# Side-chain replacements in a minibinder against a plant serine/threonine protein kinase

The target was a non-specific serine/threonine protein kinase from the BOP clade, possibly represented here by a single domain.

Target sequence: MAKEIKTSYMSGLPIVGAAPDLSALAALPGLRALSLANNNLTGAFPDVSMLPALKMLYLSRNKLAGGVPPAAFAHMRGLRKLFLSDNAFTGPIPSSITSPRLLVLQLSKNRFDGALPDFVQPNLHLVDFSDNNLSGPIPAGLRRFDAKAFQAV

Starting binder sequence: EPPPPIEQLFAYLAFFAAQFASAVPREWREFQRALEEFLDNPYPSPETRRKVRRAARRLLRRIEREEERRR

Here is the predicted structure of the unmutated complex.
């Protein structure tokens, strides 16, 4: 369904190669969820600063690269689900992932480095940091999660 | 690591709804309302996923009718 709908209705939309300019979406009332997953997108983490009301951002399974800006999520206080897995992101995992509502955080299969931040959100339920280049200990607030989430971290 | 298939509807519908926002406000609101349970649960149930898919189909059919009307 999702692939068929994308193919049928994506003609003329700016989803080609590089991550698209998302500014047109800022006019939509109540936009809470955005997915560009599985589109062979290249280039940098897209500017989502105009979409602070998002509850979900799903960019997994692309060819996005470079660092994720440190303040990328600073205004996303309602963010519940973040999926960046299976890209070529480098640099630190941003400390701006601070939404108290966070439920799901999947960052596996990238090249993130540095220390794993201590994600202390009370309702954080599903995490995956596996297959990265992180260093240092697993923070205390994350030790309750299954060891698979930290494989080749 | 399988992608959740339903989540790919969100970008697609958002870009289409942006083009037709004034013409499909009811269906857009109904789709956003259906998403609330999905977004608030780390493991949405099959029933929750079906409800989102049903609302997404209604929105798409309204957008398709509006696109055809404009041609």
């Amino acid at each position: 369904m999702a692939k068929e709908i994308k193919t049928s209705y994506m003609s003329g939309l700016p989803i080609v190669g590089a991550a698209p300019d998302l500014s047109a979406l800022a006019a939509l009332p109540g936009l809470r969820a955005l997915s560009l997953a599985n589109n062979n997108l290249t280039g940098a983490f897209p500017d989502v600063s105009m979409l602070p009301a998002l509850k979900m951002l799903y960019l997994s399974r692309n060819k996005l690269a470079g660092g994720v800006p440190p303040a990328a999520f600073a205004h996303m206080r309602g963010l519940r689900k973040l999926f960046l897995s299976d890209n070529a992101f480098t640099g630190p995992i941003p400390s701006s992932i601070t939404s108290p509502r966070l439920l799901v955080l999947q960052l596996s299969k990238n090249r993130f480095d540095g220390a794993l931040p201590d994600f202390v959100q009370p309702n954080l339920h599903l995490v995956d940091f596996s297959d990265n280049n992180l260093s240092g200990p697993i923070p205390a607030g994350l030790r309750r999660f299954d060891a698979k989430a930290f494989q080749a971290v | 690591e399988p992608p959740p298939p339903i989540e790919q509807l969100f970008a697609y519908l958002a870009f289409f709804a942006a083009q037709f926002a004034s013409a499909v406000p009811r269906e857009w609101r109904e789709f956003q309302r259906a998403l609330e349970e999905f977004l608030d649960n780390p493991y949405p149930s099959p029933e929750t996923r079906r409800k989102v898919r049903r609302a997404a189909r209604r929105l798409l059919r309204r957008i398709e009718r509006e696109e055809e009307r404009r041609r």

All structures and binding verdicts were computed predictions, and none was tested by experiment.

## 1. Ala17Leu

For Ala17Leu, the predicted verdict was a greatly impaired binder. Ala17, in the binder's first helix, had only grazed target Leu28, and the mutant could not be docked reliably. There may have been too little room for leucine.

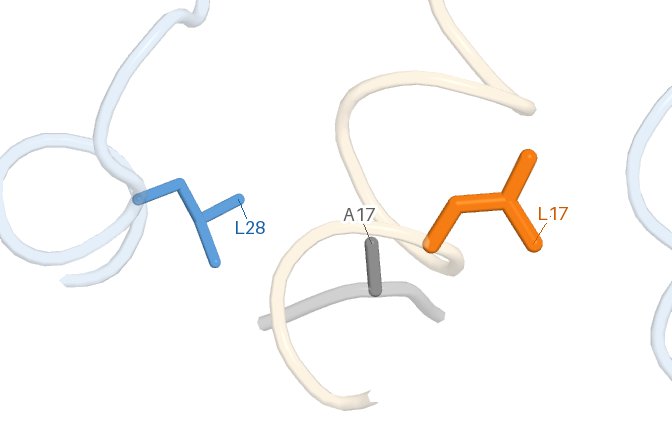
Ala17Leu beside target Leu28, with the old side chain gray, the new one orange and target residues blue. In every panel, a dashed line is a polar contact in that particular model; some don't hold up in repeat predictions, and the text doesn't count them.

## 2. Gln32Met + Phe38Val

With Gln32Met + Phe38Val introduced, the prediction was impairment. In the binder's second helix, Gln32 had rested against target Gly30, and Phe38 had made a backbone hydrogen bond to target Lys81. The mutant's placement was uncertain, and neither replacement could be singled out.

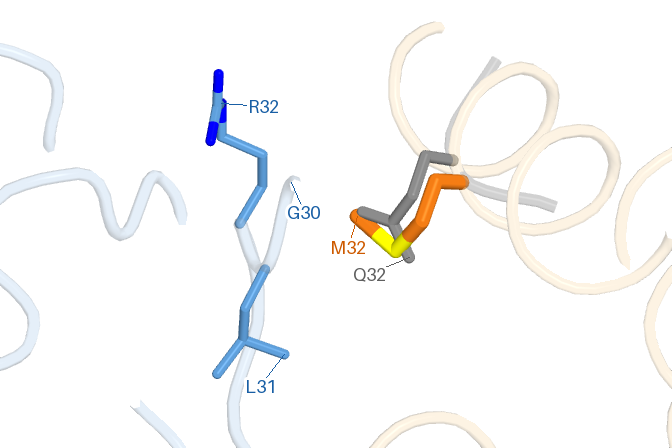
Gln32Met with target Gly30, Leu31 and Arg32.

## 3. Ala17Leu + Glu64Ser

The Ala17Leu + Glu64Ser mutant was predicted to bind far worse than the running best. Glu64, in the third helix, had only brushed target Tyr9. Again no reliable complex emerged. Leu17 alone had done similar damage, and Ser64 did not rescue it.

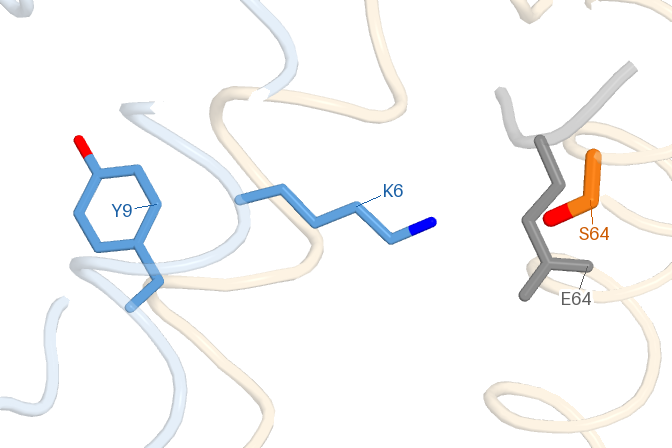
Glu64Ser near target Lys6 and Tyr9.

## 4. Leu35Phe

Once Leu35Phe was introduced, the modelled binder became weaker. The ring turned a marginal contact between the second helix and target Ala33 into a full one, but the binder moved and its Tyr43 left target Leu126. The added bulk may have displaced the helix.

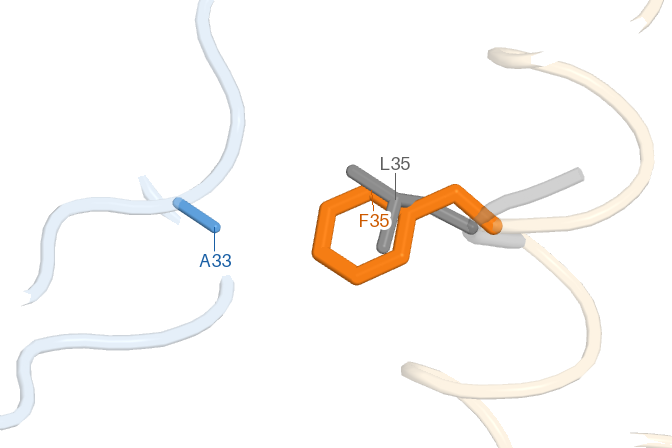
Leu35Phe next to target Ala33.

## 5. Ala18Leu + Ala21Pro

Checked in silico, Ala18Leu + Ala21Pro looked like an upgrade and became the running best. In the first helix, Ala18 had reached only target Leu28, whereas leucine also covered Ala24 and Leu25. In the following binder loop, proline gave up alanine's faint contact with target Leu28. Binder Glu36 lost its salt bridge to target Lys55. Wider hydrophobic burial was a plausible benefit, although loop stiffening could also have contributed.

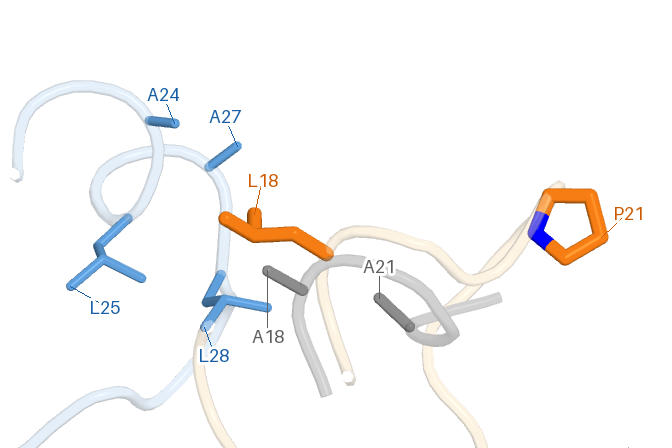
Ala18Leu + Ala21Pro with target Ala24, Leu25, Ala27 and Leu28.

## 6. Phe16Leu + Leu39His

The computed verdict on Phe16Leu + Leu39His was a greatly impaired binder. Phe16, in the first helix, had lain against target Tyr9 and Leu13, but leucine held neither. Leu39, in the second helix, had spanned target Arg32, Ala33, Lys55 and Met56. Histidine kept only Met56, adding contact and a backbone hydrogen bond with Lys81. Both sites gave up nonpolar contact, so either could have been responsible.

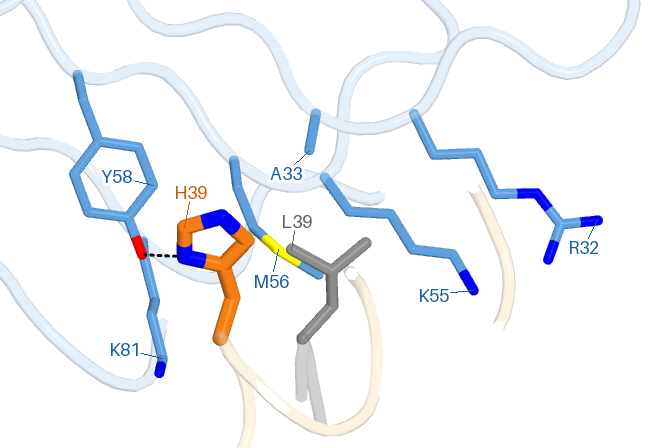
Leu39His with target Arg32, Ala33, Lys55, Met56, Tyr58 and Lys81.

## 7. Ala14Pro

When Ala14Pro was introduced, the prediction was improvement, and the mutant became the running best. Ala14, in the first helix, had skimmed target Leu25, Leu28 and Leu31, while proline settled against Leu31. Binder Phe15 gained target Ile5, and binder Phe16 and Glu67 engaged target Lys6, the latter through a salt bridge. Proline usually strains a helix, but here its compact ring may have seated the binder better.

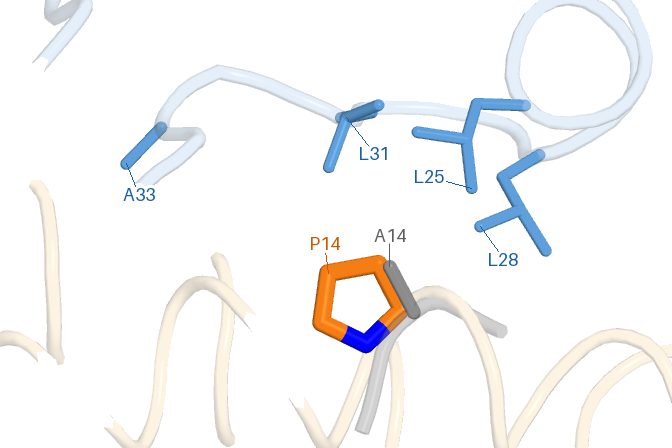
Ala14Pro among target Leu25, Leu28, Leu31 and Ala33.

## 8. Leu39Phe

The Leu39Phe mutant was expected to bind far worse than the running best. Phenylalanine kept target Ala33, Lys55 and Met56, traded Arg32 for Lys81 and made a backbone hydrogen bond to Arg80. However, binder Phe38 lost its bond to target Lys81, and binder Asp40 stopped leaning on target Arg80. The ring probably crowded its neighbours.

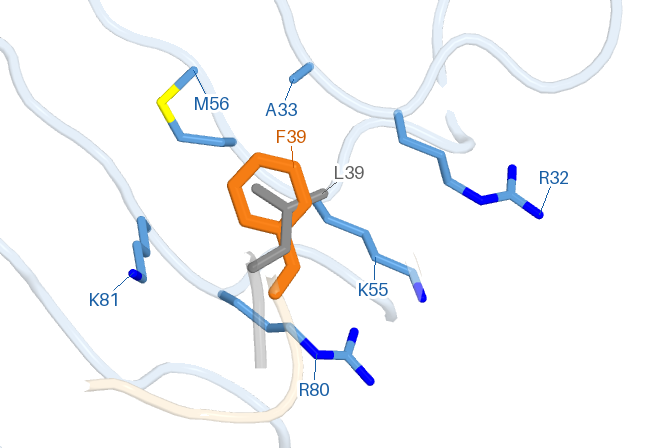
Leu39Phe with target Arg32, Ala33, Lys55, Met56, Arg80 and Lys81.

## 9. Leu39Thr

With Leu39Thr in place, the modelled binder became weaker. Threonine retained target Lys55 and Met56 but released Arg32 and Ala33, and the first helix lost contacts with target Ile5 and Lys6. A polar, β-branched residue may have suited this helical position poorly.

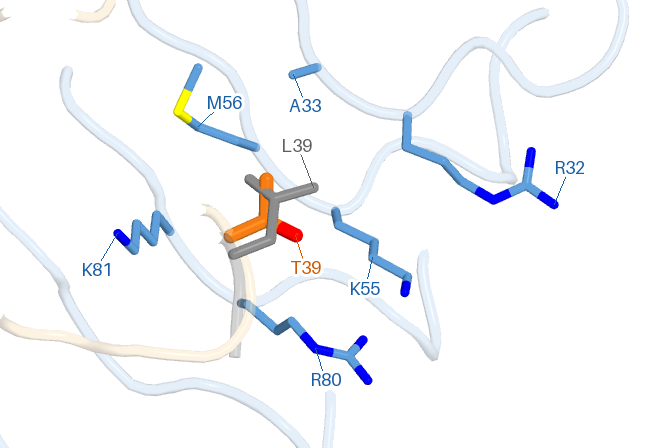
Leu39Thr with target Arg32, Ala33, Lys55, Met56, Arg80 and Lys81.

## 10. Phe10Tyr + Phe38His

In silico, Phe10Tyr + Phe38His looked like a major downgrade. Phe10, in the first helix, had covered target Ala33, Leu34, Ser35 and Met56, whereas tyrosine merely grazed Ser35. His38 lacked the backbone bond to target Lys81, and the binder repositioned. The tyrosine hydroxyl may have been hard to bury, but its effect was not isolated.

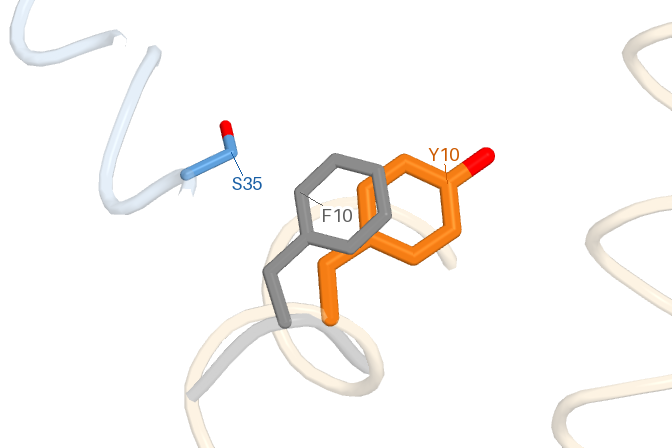
Phe10Tyr near target Ser35, with the old binder laid onto the new pose.

## 11. Glu7His + Pro42Tyr

For Glu7His + Pro42Tyr, the predicted verdict was an impaired binder. In the first helix, histidine preserved glutamate's contact with target Tyr58. In the loop after the second helix, tyrosine met target His125, as proline had. The binder nevertheless moved, losing contacts with target Ile5 and Lys6. The local contacts did not explain the result.

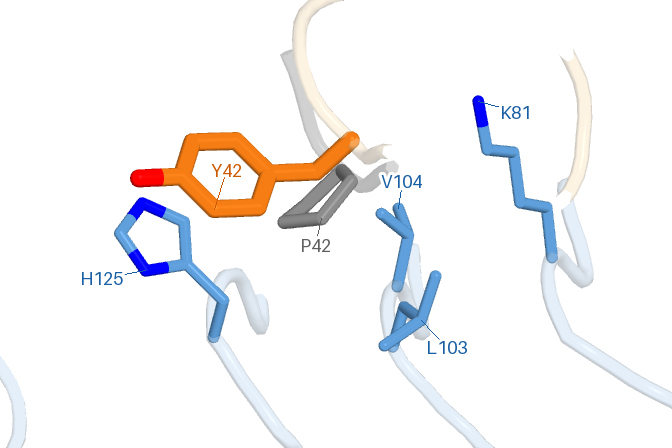
Pro42Tyr with target Lys81, Leu103, Val104 and His125.

## 12. Pro42Ser

When Pro42Ser was introduced, the prediction was impairment. Proline had sat against target His125, while serine only brushed that residue, Leu103, Val104 and Leu126. Proline's rigidity may have helped hold the loop in place.

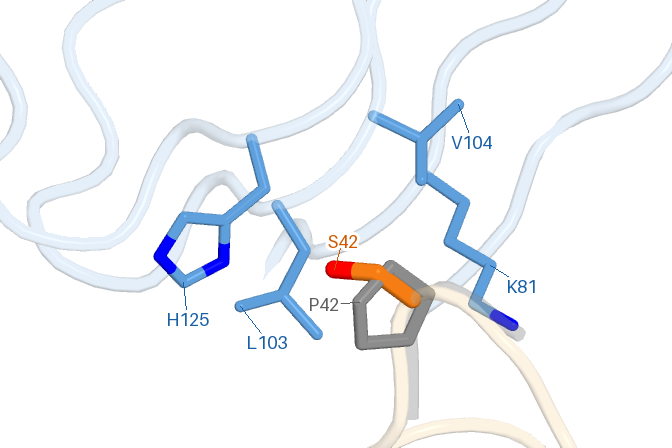
Pro42Ser with target Lys81, Leu103, Val104 and His125.

## 13. Phe10Tyr + Leu60Asn

The Phe10Tyr + Leu60Asn mutant was predicted to bind far worse than the running best. It altered both the ring covering the target's strands and a third-helix leucine lying against target Tyr9, and no dependable complex was obtained. This second large loss cast further suspicion on Tyr10, although Asn60 also removed a hydrophobic side chain.

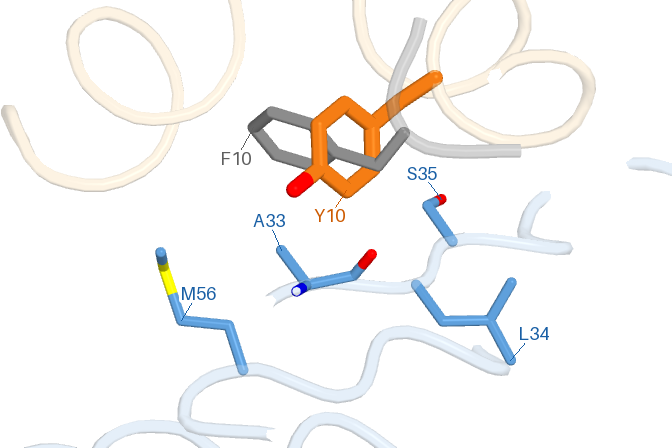
Phe10Tyr with target Ala33, Leu34, Ser35 and Met56.

## 14. Ala11His + Val24Ile

Once Ala11His + Val24Ile was introduced, predicted binding became weaker. In the first helix, Ala11 had touched target Ser35, and histidine added Ile15, Leu36 and a hydrogen bond to Asn39. In the binder's first connecting loop, isoleucine lost valine's contact with target Pro29. Either that loss or the bulk of His11 could have outweighed the gains.

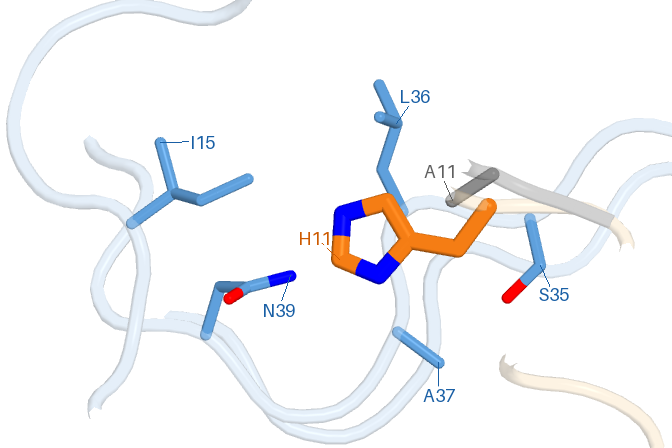
Ala11His with target Ile15, Ser35, Leu36, Ala37 and Asn39.

## 15. Phe15Tyr

Checked in silico, Phe15Tyr looked like a downgrade. Phe15, in the first helix, had nestled among target Met1, Ala2, Ile5, Leu22 and Leu25. Tyrosine lost Ala2 and Leu22, and binder Leu18 came away from target Leu25. These nonpolar surroundings probably accommodated a hydroxyl poorly.

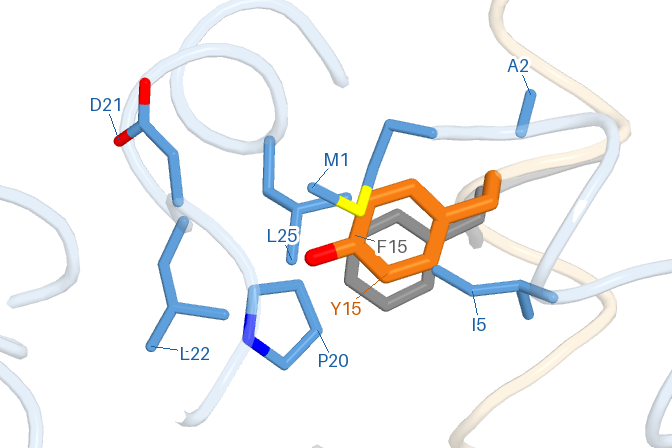
Phe15Tyr with target Met1, Ala2, Ile5, Pro20, Asp21, Leu22 and Leu25.

## 16. Phe10Leu + Gln32Asn

The computed verdict on Phe10Leu + Gln32Asn was a roughly equivalent binder, and the running best was retained. Leu10 kept target Ala33 and Met56 and formed a backbone-to-backbone hydrogen bond with Ser35. The shorter Asn32 only skimmed the target loop around Gly30. Position 10 thus seemed to tolerate another nonpolar residue, unless the two effects had cancelled.

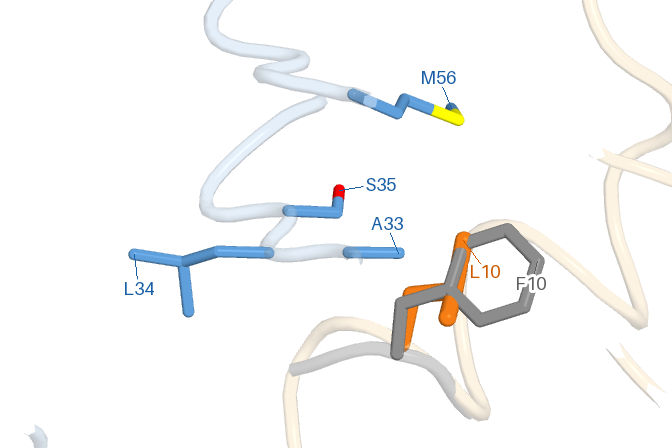
Phe10Leu with target Ala33, Leu34, Ser35 and Met56.

## 17. Phe15Tyr + Glu36Val

With Phe15Tyr + Glu36Val introduced, the prediction was severe impairment, and the mutant could not be placed reliably. Glu36, in the second helix, had regained its salt bridge to target Lys55 in the running best, and valine could not form one. Because Tyr15 alone had cost less, removing this charge probably added to the damage.

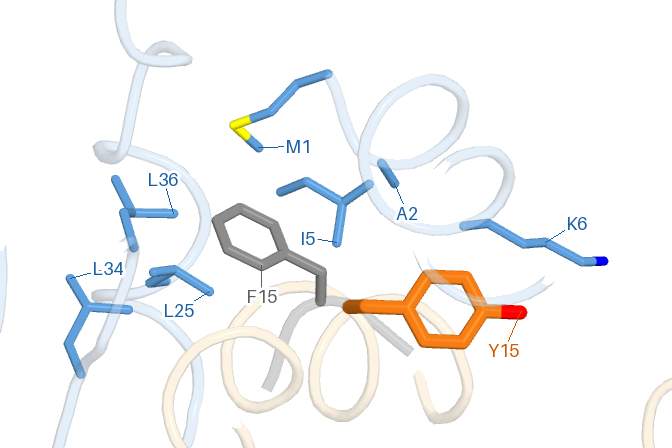
Phe15Tyr with target Met1, Ala2, Ile5, Lys6, Leu25, Leu34 and Leu36, the mutant being laid onto the earlier design's pose.

## 18. Ala11Gly + Leu39Ala

The Ala11Gly + Leu39Ala mutant was predicted to bind better than the running best and replaced it. Glycine had less contact with target Ser35, and Ala39 retained only target Lys55 and Met56. Meanwhile, binder Phe10 gained target Tyr58 and a backbone-to-backbone bond with Ser35, and binder Phe15 reached target Leu36. Smaller side chains may have allowed a closer approach, though neither was tested alone. Thr39 had touched the same residues as Ala39, so those contacts did not explain the gain.

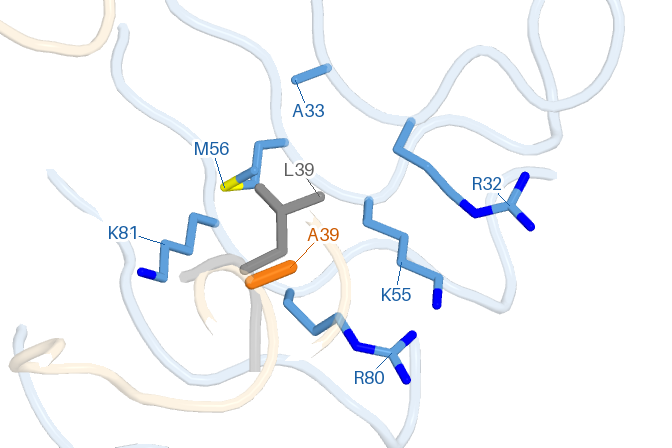
Leu39Ala with target Arg32, Ala33, Lys55, Met56, Arg80 and Lys81.

## 19. Gly11Thr + Phe38Thr

Once Gly11Thr + Phe38Thr was introduced, the modelled binder became weaker. Thr11 made hydrogen bonds to target Asn39 and the backbone of Ala37, but binder Phe10 lost target Met56 and its bond with Ser35. Thr38 kept the backbone bond to target Lys81 but lacked phenylalanine's contact with Met56. The new polar bonds apparently did not compensate for uncovering this methionine.

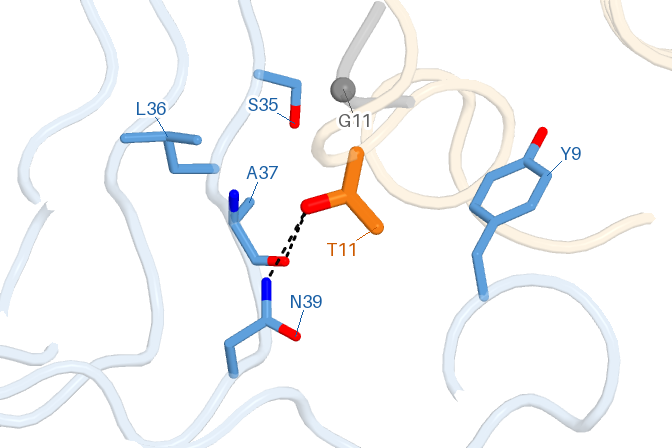
Gly11Thr with target Tyr9, Ser35, Leu36, Ala37 and Asn39.

## The best design and what the predictions favored

The best design was mutant 18, carrying Ala11Gly + Ala14Pro + Ala18Leu + Ala21Pro + Leu39Ala. Its interface was modelled with confidence, and it was predicted to bind far better than the starting binder.

Final binder sequence: EPPPPIEQLFGYLPFFALQFPSAVPREWREFQRALEEFADNPYPSPETRRKVRRAARRLLRRIEREEERRR

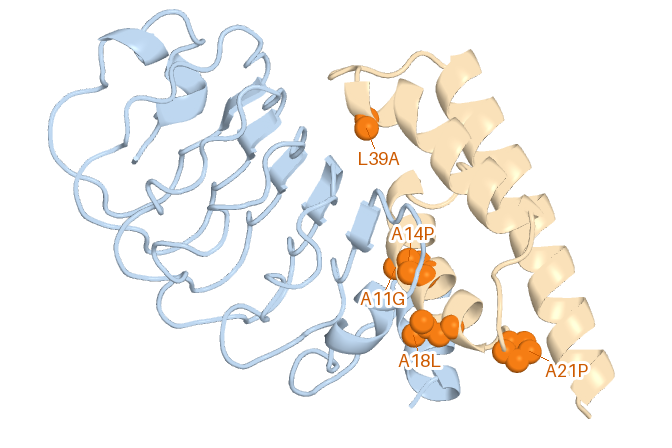
The final complex, with the target pale blue, the binder pale orange and side chains that differ from the start as orange spheres.

In the binder's first helix, the predictions favored nonpolar side chains: phenylalanine, or possibly leucine, at position 10 over target Ala33 and Met56, Pro14 against target Leu31, Phe15 against target Leu25 and Leu36, and Leu18 across target Ala24, Leu25 and Leu28. Small residues fared best at positions 11 and 17.

Further along the binder, the favored design kept Trp28 against target Leu28 and Leu31, Phe38 and a small Ala39 beside target Met56, and Pro42 and Tyr43 at target His125. Its acidic Glu36 paired with target Arg32 and Lys55, and Asp40 with target Arg80.

The predictions argued against tyrosine at binder position 15 and probably 10, leucine at 17, phenylalanine at 35 or 39, threonine at 39 and serine at 42. They favored a close nonpolar fit bordered by complementary charges, and gave no support to extra bulk or hydrogen bonds that came at the expense of existing contacts.